# Sequence changes in a minibinder against an oomycete thioredoxin domain-containing protein

The target is a thioredoxin domain-containing protein from Oomycota.

Target sequence: MSLCVLNEPAPDMRLTDLETGEQKQLLDLVESSGKYTILTFYATWSKASEREVETMEIFSKDRHNKLLNFVLVNLDQNIGDTFAFLDTIVEHKIGDETIKGPRVCRYYGNGNEPTVLHYGAAEVPEPYGLQSVPHTVVIDPQGIVLRNGDNFHWDDIAALLRHRQEETDPTYFKKIMSWMLPPIAT

Starting binder sequence: DIELLRSYYSMLQLFLEVILKEAKEAKENGDKKKYREAEEEAKELMPKLEKYAKQLEKLEEEEN

In silico complex, binder last:
Amino acid sequence: MSLCVLNEPAPDMRLTDLETGEQKQLLDLVESSGKYTILTFYATWSKASEREVETMEIFSKDRHNKLLNFVLVNLDQNIGDTFAFLDTIVEHKIGDETIKGPRVCRYYGNGNEPTVLHYGAAEVPEPYGLQSVPHTVVIDPQGIVLRNGDNFHWDDIAALLRHRQEETDPTYFKKIMSWMLPPIAT
Amino acid sequence: DIELLRSYYSMLQLFLEVILKEAKEAKENGDKKKYREAEEEAKELMPKLEKYAKQLEKLEEEEN
């Protein structure tokens, strides 16, 4: 059986909101966001997972984020470890800035601030090829997998997404460059 | 450390591109409110981009 899902519809799965217990379908979250979804499977006992979760939390808490939807799926067997991890005020440093806040952030105010939500999943679909954590999947707004596991790298995500924007609007890059200089540079 | 900052900077550039596209669409549609909102978002983000560009330039010089 093929474990490669690249350029195929993302396998759906049932997710449980770890704060409320509400069940949701992954593809409903993808479609309702209208954004590119970064889906990460992680476990609290994995140091590599902690680094990946930190990156996701930094990017998701940036209020200028209009493009990315983050879905964090905890795979711990011990629910006590999961809730201890979630019941935390985190402090992330990027450059000379510090980003501080609760790990679970259900902010409903003005609608411009990010919501950081963690999910559980009873069963991860086999086509993702989950062998180890962290495992990250990039899904476009139409539900198509662009990256899965070993071919996911943070250093090429901006270029990937820019390229996809150009495919849907071939003059996109030219239009953006014409706007970047005069009225905002001052 | 430097790798995370590079990735974040690249993503912030993409966010600005999306904001500028929204401003252009708002202008074409005559939506003055959305245009002002996008312009304010861009003005918030530009200093952050400039700061991180300088930090990255400094860190890259230190690697050499």

All structures and binding outcomes described here are computed predictions rather than measurements.

## p.Glu3Lys/p.Phe15Tyr/p.Lys48Trp

In the binder's first helix, Glu3 has no steady contact and Phe15 rests against target His64, Asn65 and Leu68. In its second, Lys48 forms a salt bridge with target Asp62.

The calculation favors this mutant, which becomes the template, the best design so far and the basis for further changes. Tyr15 lies along the target's His64–Leu67 loop and hydrogen-bonds to Asn65, Trp48 meets target Glu97, and Lys3 stays free. The added hydroxyl plausibly helps, although its effect is not isolated.

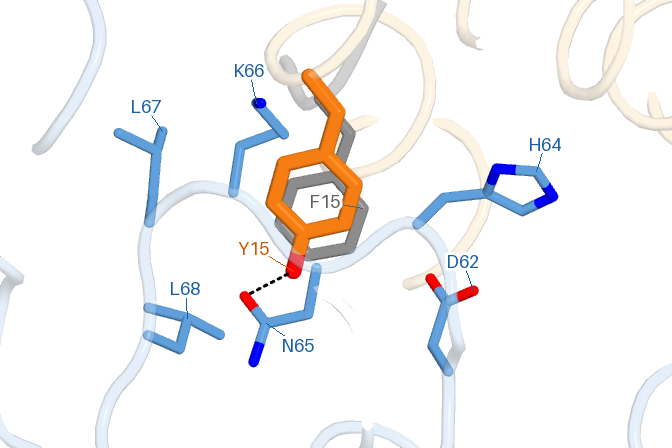
The change p.Phe15Tyr, with the old side chain gray, the new one orange and target residues, including His64, Asn65 and Lys66, blue. Each close-up shows one of several predicted models, with close polar atoms joined by dashes; only those that persist from model to model count as bonds in the text.

## p.Glu17Val/p.Lys51Arg

Binder Glu17 pairs with target Arg162 and touches Met177, while binder Lys51 pairs with target Asp96 and Glu97. The prediction is essentially unchanged, and the template stays. Val17 contacts target Phe173 and Ile176, and Arg51 only grazes Glu97. Either the salt bridges matter little or new hydrophobic contacts offset their loss.

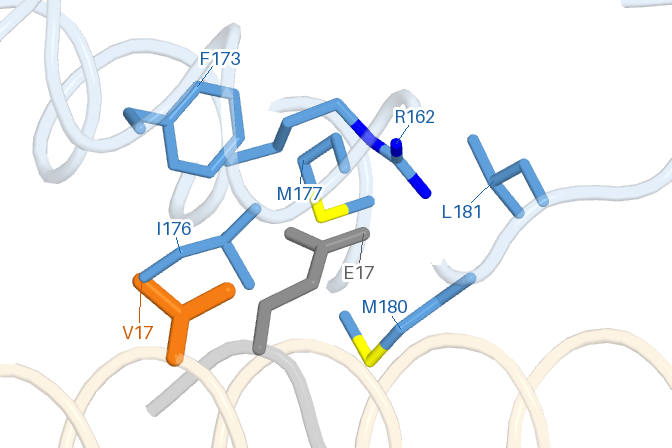
The change p.Glu17Val near target Arg162, Phe173 and Ile176.

## p.Met11Ile/p.Met46Lys/p.Trp48Lys

Binder Met11 sits among target Phe59, Leu68, Ile157 and Ala158. In the second helix, Met46 has no steady partner and Trp48 touches target Glu97. The result is a predicted loss. Ile11 misses Phe59, Lys48 returns to target Asp62, and Lys46 makes no lasting contact. Poorer packing at either 11 or 48 could be responsible.

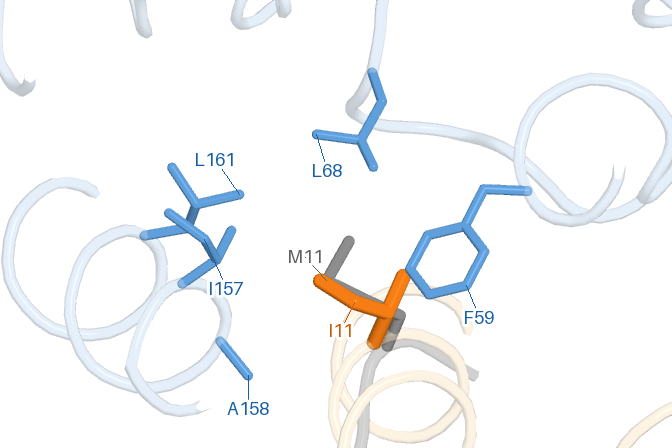
The change p.Met11Ile among target Phe59, Leu68 and Ile157.

## p.Met11Val/p.Tyr15Phe

Binder Met11 occupies the hydrophobic patch around target Phe59, and Tyr15 hydrogen-bonds to target Asn65. This mutant is strongly disfavored by the calculation. Val11 reaches only Phe59, while Phe15, lacking the hydroxyl, loses the bond and resumes its starting contacts. Either could account for the loss, and this mutant cannot separate them.

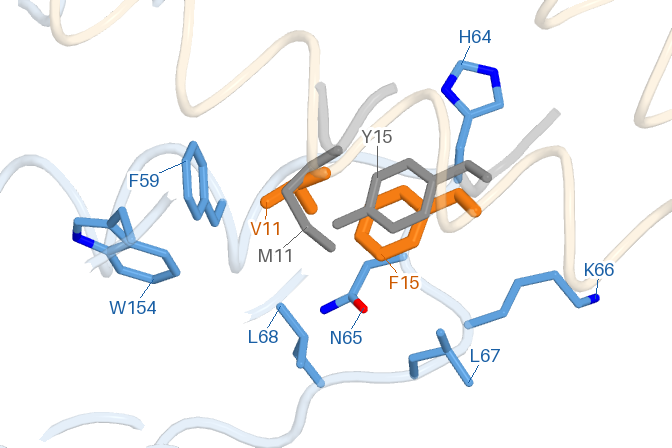
The changes p.Met11Val/p.Tyr15Phe with target Phe59, Asn65 and Leu68.

## p.Tyr15Asn/p.Gln55Ile

Binder Tyr15 covers the target's His64–Leu67 loop, and Gln55 hydrogen-bonds to target Asp96. A large predicted loss follows. Asn15 bonds to target Asp62 and the Lys66 backbone but misses Leu67, Ile55 touches target Gly95, and binder Tyr8 loses Asp62. The new hydrogen bonds apparently do not repay what the two positions give up.

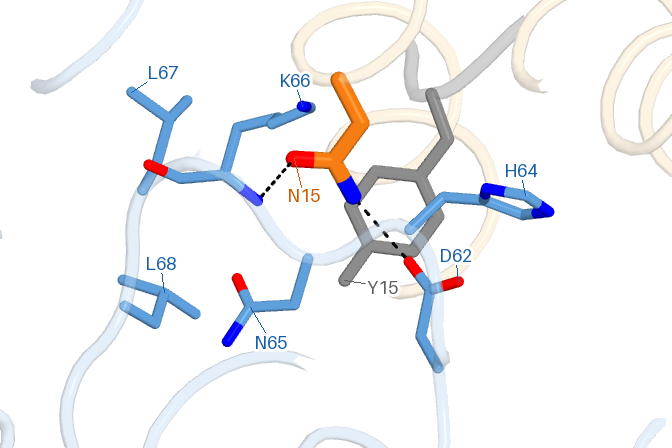
The change p.Tyr15Asn beside target Asp62, Asn65 and Lys66.

## p.Ser10Ile/p.Gln13Leu/p.Leu20Asn

These first-helix residues only brush the target: Ser10 at Ala158 and Arg162, Gln13 at Arg162, and Leu20 at Tyr172 and Met180. The calculation strongly disfavors the mutant. Ile10 and Leu13 meet target Ala158 and Met177, respectively, and Asn20 has no steady partner. The binder shifts and its Ser7 loses a hydrogen bond to the target's Trp154 backbone, so added bulk at the rim may disturb the fit.

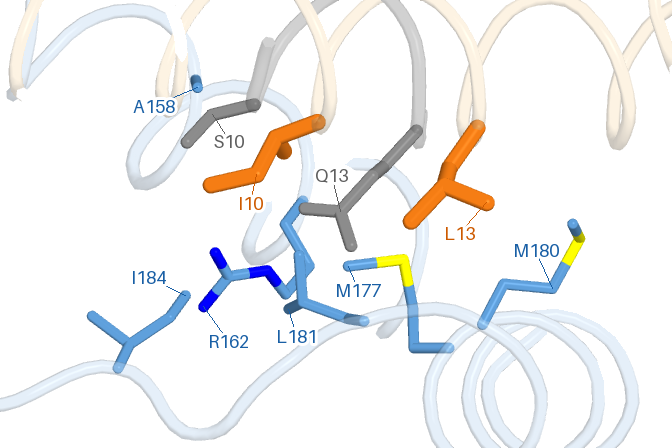
The changes p.Ser10Ile/p.Gln13Leu near target Ala158, Arg162 and Met177.

## p.Tyr8Pro/p.Glu17Met/p.Ile19Val

Binder Tyr8 lies against target Ile58, Phe59 and Ile94 and hydrogen-bonds to Asp62. Binder Glu17 pairs with target Arg162, and Ile19 touches target Lys66. The predicted loss is large, and the binder cannot be placed reliably. Proline is the likeliest cause, since it removes the aromatic ring and tends to break helices.

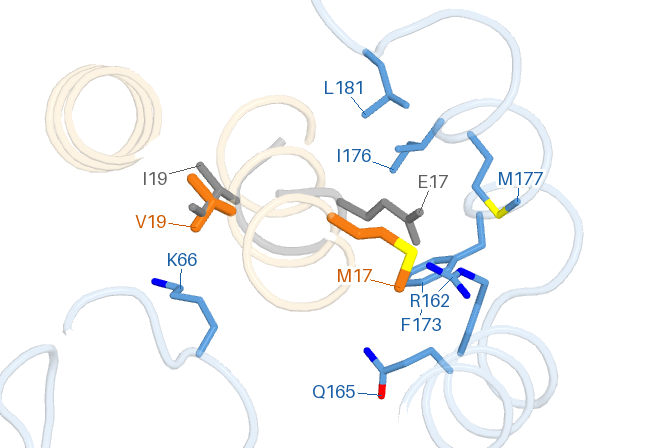
The changes p.Glu17Met/p.Ile19Val, laid onto the template's pose, near target Lys66 and Arg162.

## p.Glu17Ser/p.Glu25Asp/p.Tyr52Arg

Binder Glu17 bridges to target Arg162, Glu25 has no steady contact, and Tyr52 leans on target Glu97. The combination is disfavored by the calculation. Ser17 touches target Phe173, Asp25 remains free, and Arg52 pairs with Glu97. Binder Trp48 loses Glu97 and Lys51 its bridge to target Asp96, suggesting that the arginine displaces its neighbors.

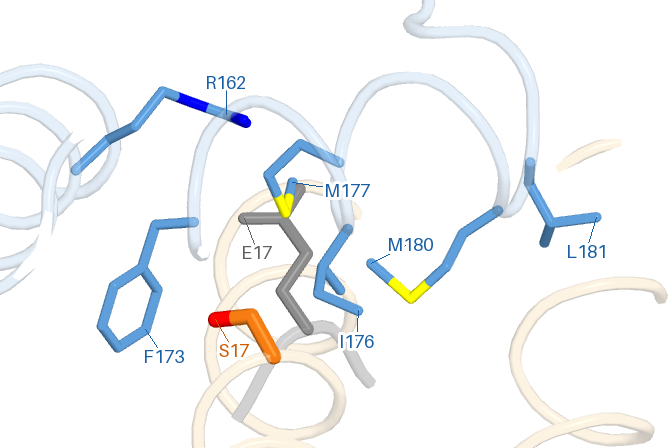
The change p.Glu17Ser near target Arg162 and Phe173.

## p.Ser7Leu/p.Tyr15Gln

Binder Ser7 hydrogen-bonds to the backbone of target Trp154, and Tyr15 spans the target's His64–Leu67 loop. Changing both brings a large predicted loss. Leu7 contacts target Phe59 and Trp154 without that bond. Gln15 bonds to the Asn65 backbone but leaves His64 and Lys66, and binder Val18 and Ile19 also lose Lys66. A looser hold on the loop probably contributes.

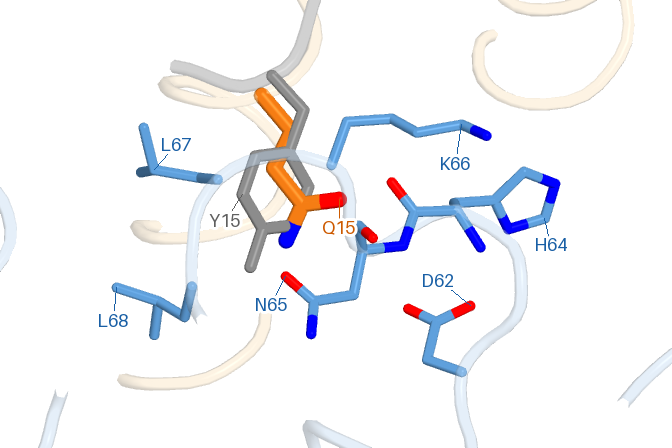
The change p.Tyr15Gln beside target His64, Asn65 and Leu67.

## p.Leu4Gln/p.Leu12Ala

Binder Leu4 nestles against target Phe59 and Ile94, whereas Leu12 scarcely reaches target Asp62. The mutant is heavily disfavored by the calculation, which finds no dependable arrangement for the complex. A polar glutamine may suit this hydrophobic spot poorly, but there are no contacts to confirm it.

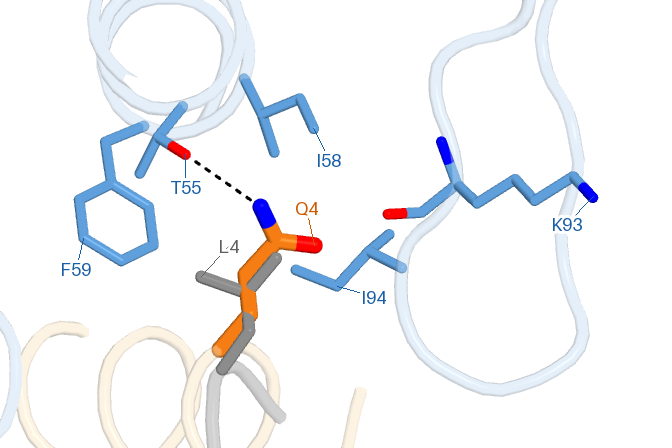
The change p.Leu4Gln near target Phe59 and Ile94.

## p.Leu12Arg/p.Leu20Arg

Binder Leu12 makes glancing contact with target Asp62, as Leu20 does with target Tyr172 and Met180. The outcome is a predicted gain, and this mutant becomes the template. Arg12 forms salt bridges with target Asp62 and Glu97, despite the nearby positive charge of Arg63. Arg20 has no steady contact, so linking the two acidic residues is the more plausible source of the gain.

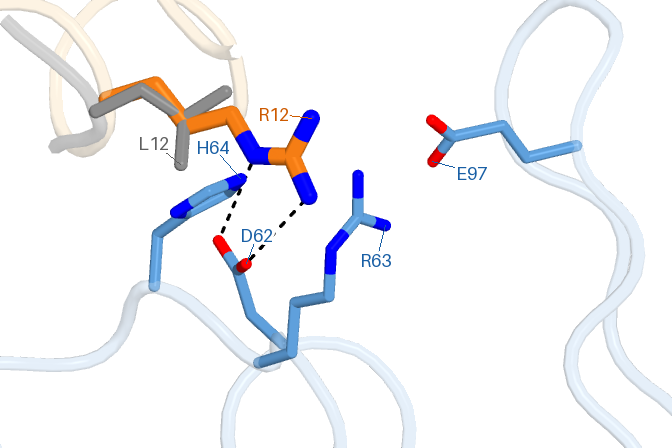
The change p.Leu12Arg with target Asp62, Arg63 and Glu97.

## p.Tyr8Leu/p.Arg12Tyr/p.Leu14Tyr

Binder Tyr8 contacts target Ile58, Phe59, Asp62 and Ile94, Arg12 bridges the acidic pair, and Leu14 touches target Leu67 and Arg162. The calculation returns a large loss. In a shifted pose, Leu8 keeps only Phe59, Tyr12 hydrogen-bonds to target Asp62 and His64, and Tyr14 adds target Ala158 and Leu161. Binder Leu4 and Leu5 also leave Ile94. Lost packing and charge pairing seem to outweigh the additions.

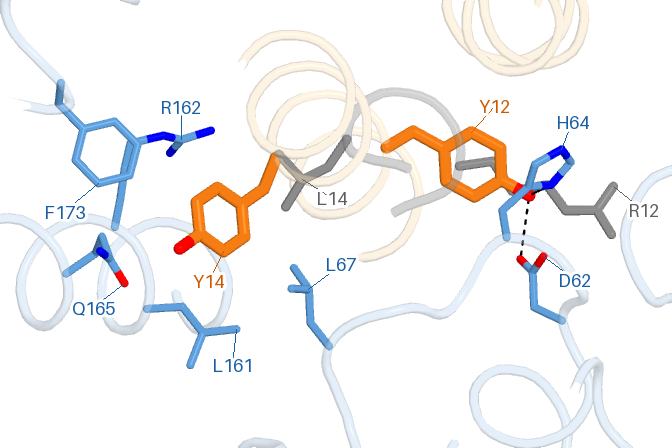
The changes p.Arg12Tyr/p.Leu14Tyr near target Asp62, His64, Leu67 and Arg162.

## p.Ser7Ile/p.Leu14Asp/p.Lys51Asn

Binder Ser7 bonds to target Trp154, Leu14 rests on target Leu67 and Arg162, and Lys51 pairs with target Asp96. This mutant is strongly disfavored, with no trustworthy predicted placement. Burying a carboxylate beside Leu67 could be costly, although the other changes also remove side chains that made contacts.

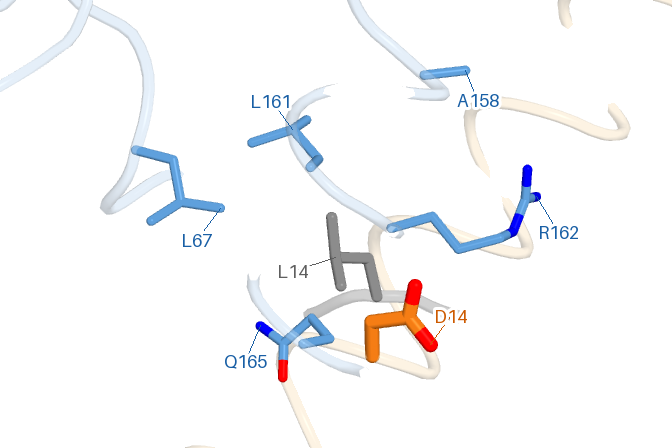
The change p.Leu14Asp near target Leu67, Leu161 and Arg162.

## p.Ser10Asn/p.Arg12Leu/p.Tyr15Asn

Binder Ser10 skims target Ala158, Arg12 pairs with target Asp62 and Glu97, and Tyr15 lines the target's His64–Leu67 loop. The calculation disfavors the mutant. Asn10 stays peripheral, Leu12 forfeits the salt bridges, and Asn15 bonds to Asp62 and the Lys66 backbone while covering less of the loop. Positions 12 and 15 probably share the cost.

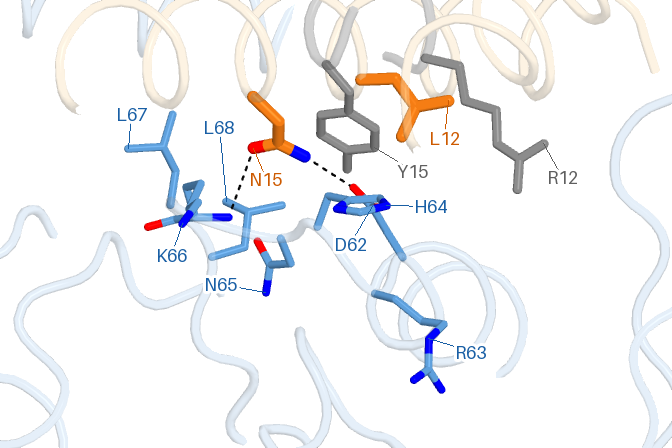
The changes p.Arg12Leu/p.Tyr15Asn beside target Asp62, Asn65 and Lys66.

## p.Leu5Val/p.Glu41Trp

Binder Leu5 touches target Ile94, while Glu41, in the second helix, hydrogen-bonds to target His64 and pairs with Lys66. A loss is predicted. Val5 retains Ile94, and Trp41 lies against target Arg63, His64 and Lys66, but binder Arg12 loses its bridge to target Glu97. This basic loop may prefer a carboxylate to aromatic bulk here.

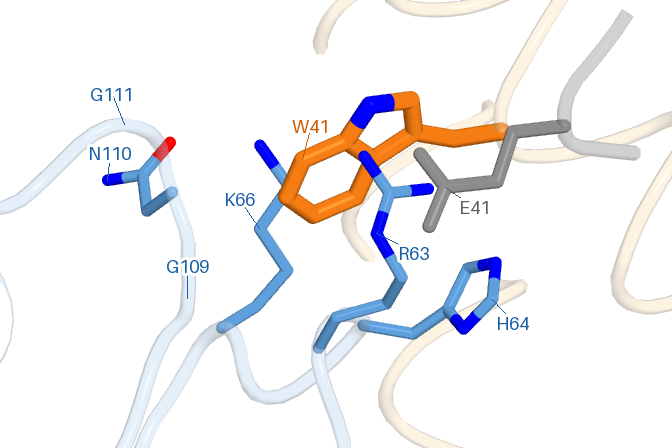
The change p.Glu41Trp beside target Arg63, His64 and Lys66.

## p.Met11Val/p.Tyr52Gln

Binder Met11 contacts target Phe59, Leu68, Ile157 and Ala158, while Tyr52 touches target Gly95 and hydrogen-bonds to Asp96. The calculation is about neutral, so the template is kept. Val11 again reaches only Phe59, Gln52 keeps a bond to Asp96, and binder Tyr8 regains its bond to target Asp62. Tolerance of valine suggests that the missing hydroxyl drove the p.Met11Val/p.Tyr15Phe loss, although the templates differ.

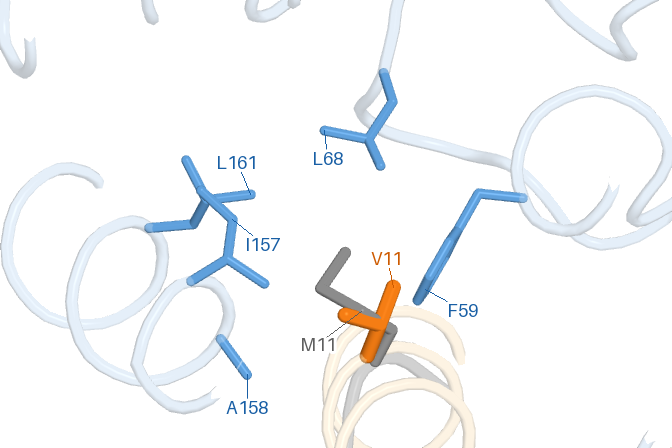
The change p.Met11Val among target Phe59, Leu68 and Ile157.

## The resulting design and the target's preferences

The best design is p.Glu3Lys/p.Leu12Arg/p.Phe15Tyr/p.Leu20Arg/p.Lys48Trp. The calculation strongly favors it over the start and predicts its interface with confidence.

Final binder sequence: DIKLLRSYYSMRQLYLEVIRKEAKEAKENGDKKKYREAEEEAKELMPWLEKYAKQLEKLEEEEN

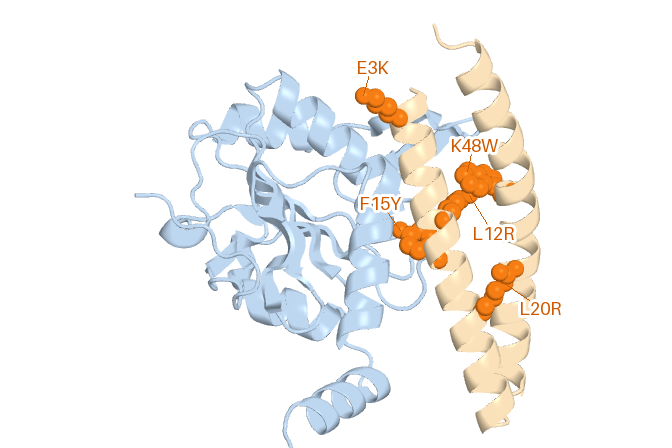
The final complex, with the target pale blue, the binder pale orange and side chains that differ from the start as orange spheres.

Because every mutant combines changes, preferences at single positions are inferences. The predictions favor a first helix that presents Leu4, Leu5 and Tyr8 to the hydrophobic surface around target Phe59 and Ile94, a small hydrogen-bonding Ser7 to target Trp154, and a nonpolar Leu14 to target Leu67. Position 11 appears to need a hydrophobic side chain that reaches Phe59. Against the target's loops, they favor Tyr15, with both ring and hydroxyl at Asn65, Arg12 between Asp62 and Glu97, and an acidic Glu41 facing His64 and Lys66.

Binder positions 17 and 51 seem more tolerant, and Lys3 and Arg20 have no evident interface role. The predictions disfavor mutants that replace Tyr15, put proline in the first helix, make position 4 or 14 polar, or add hydrophobic bulk at 7 or at 10 and 13 together.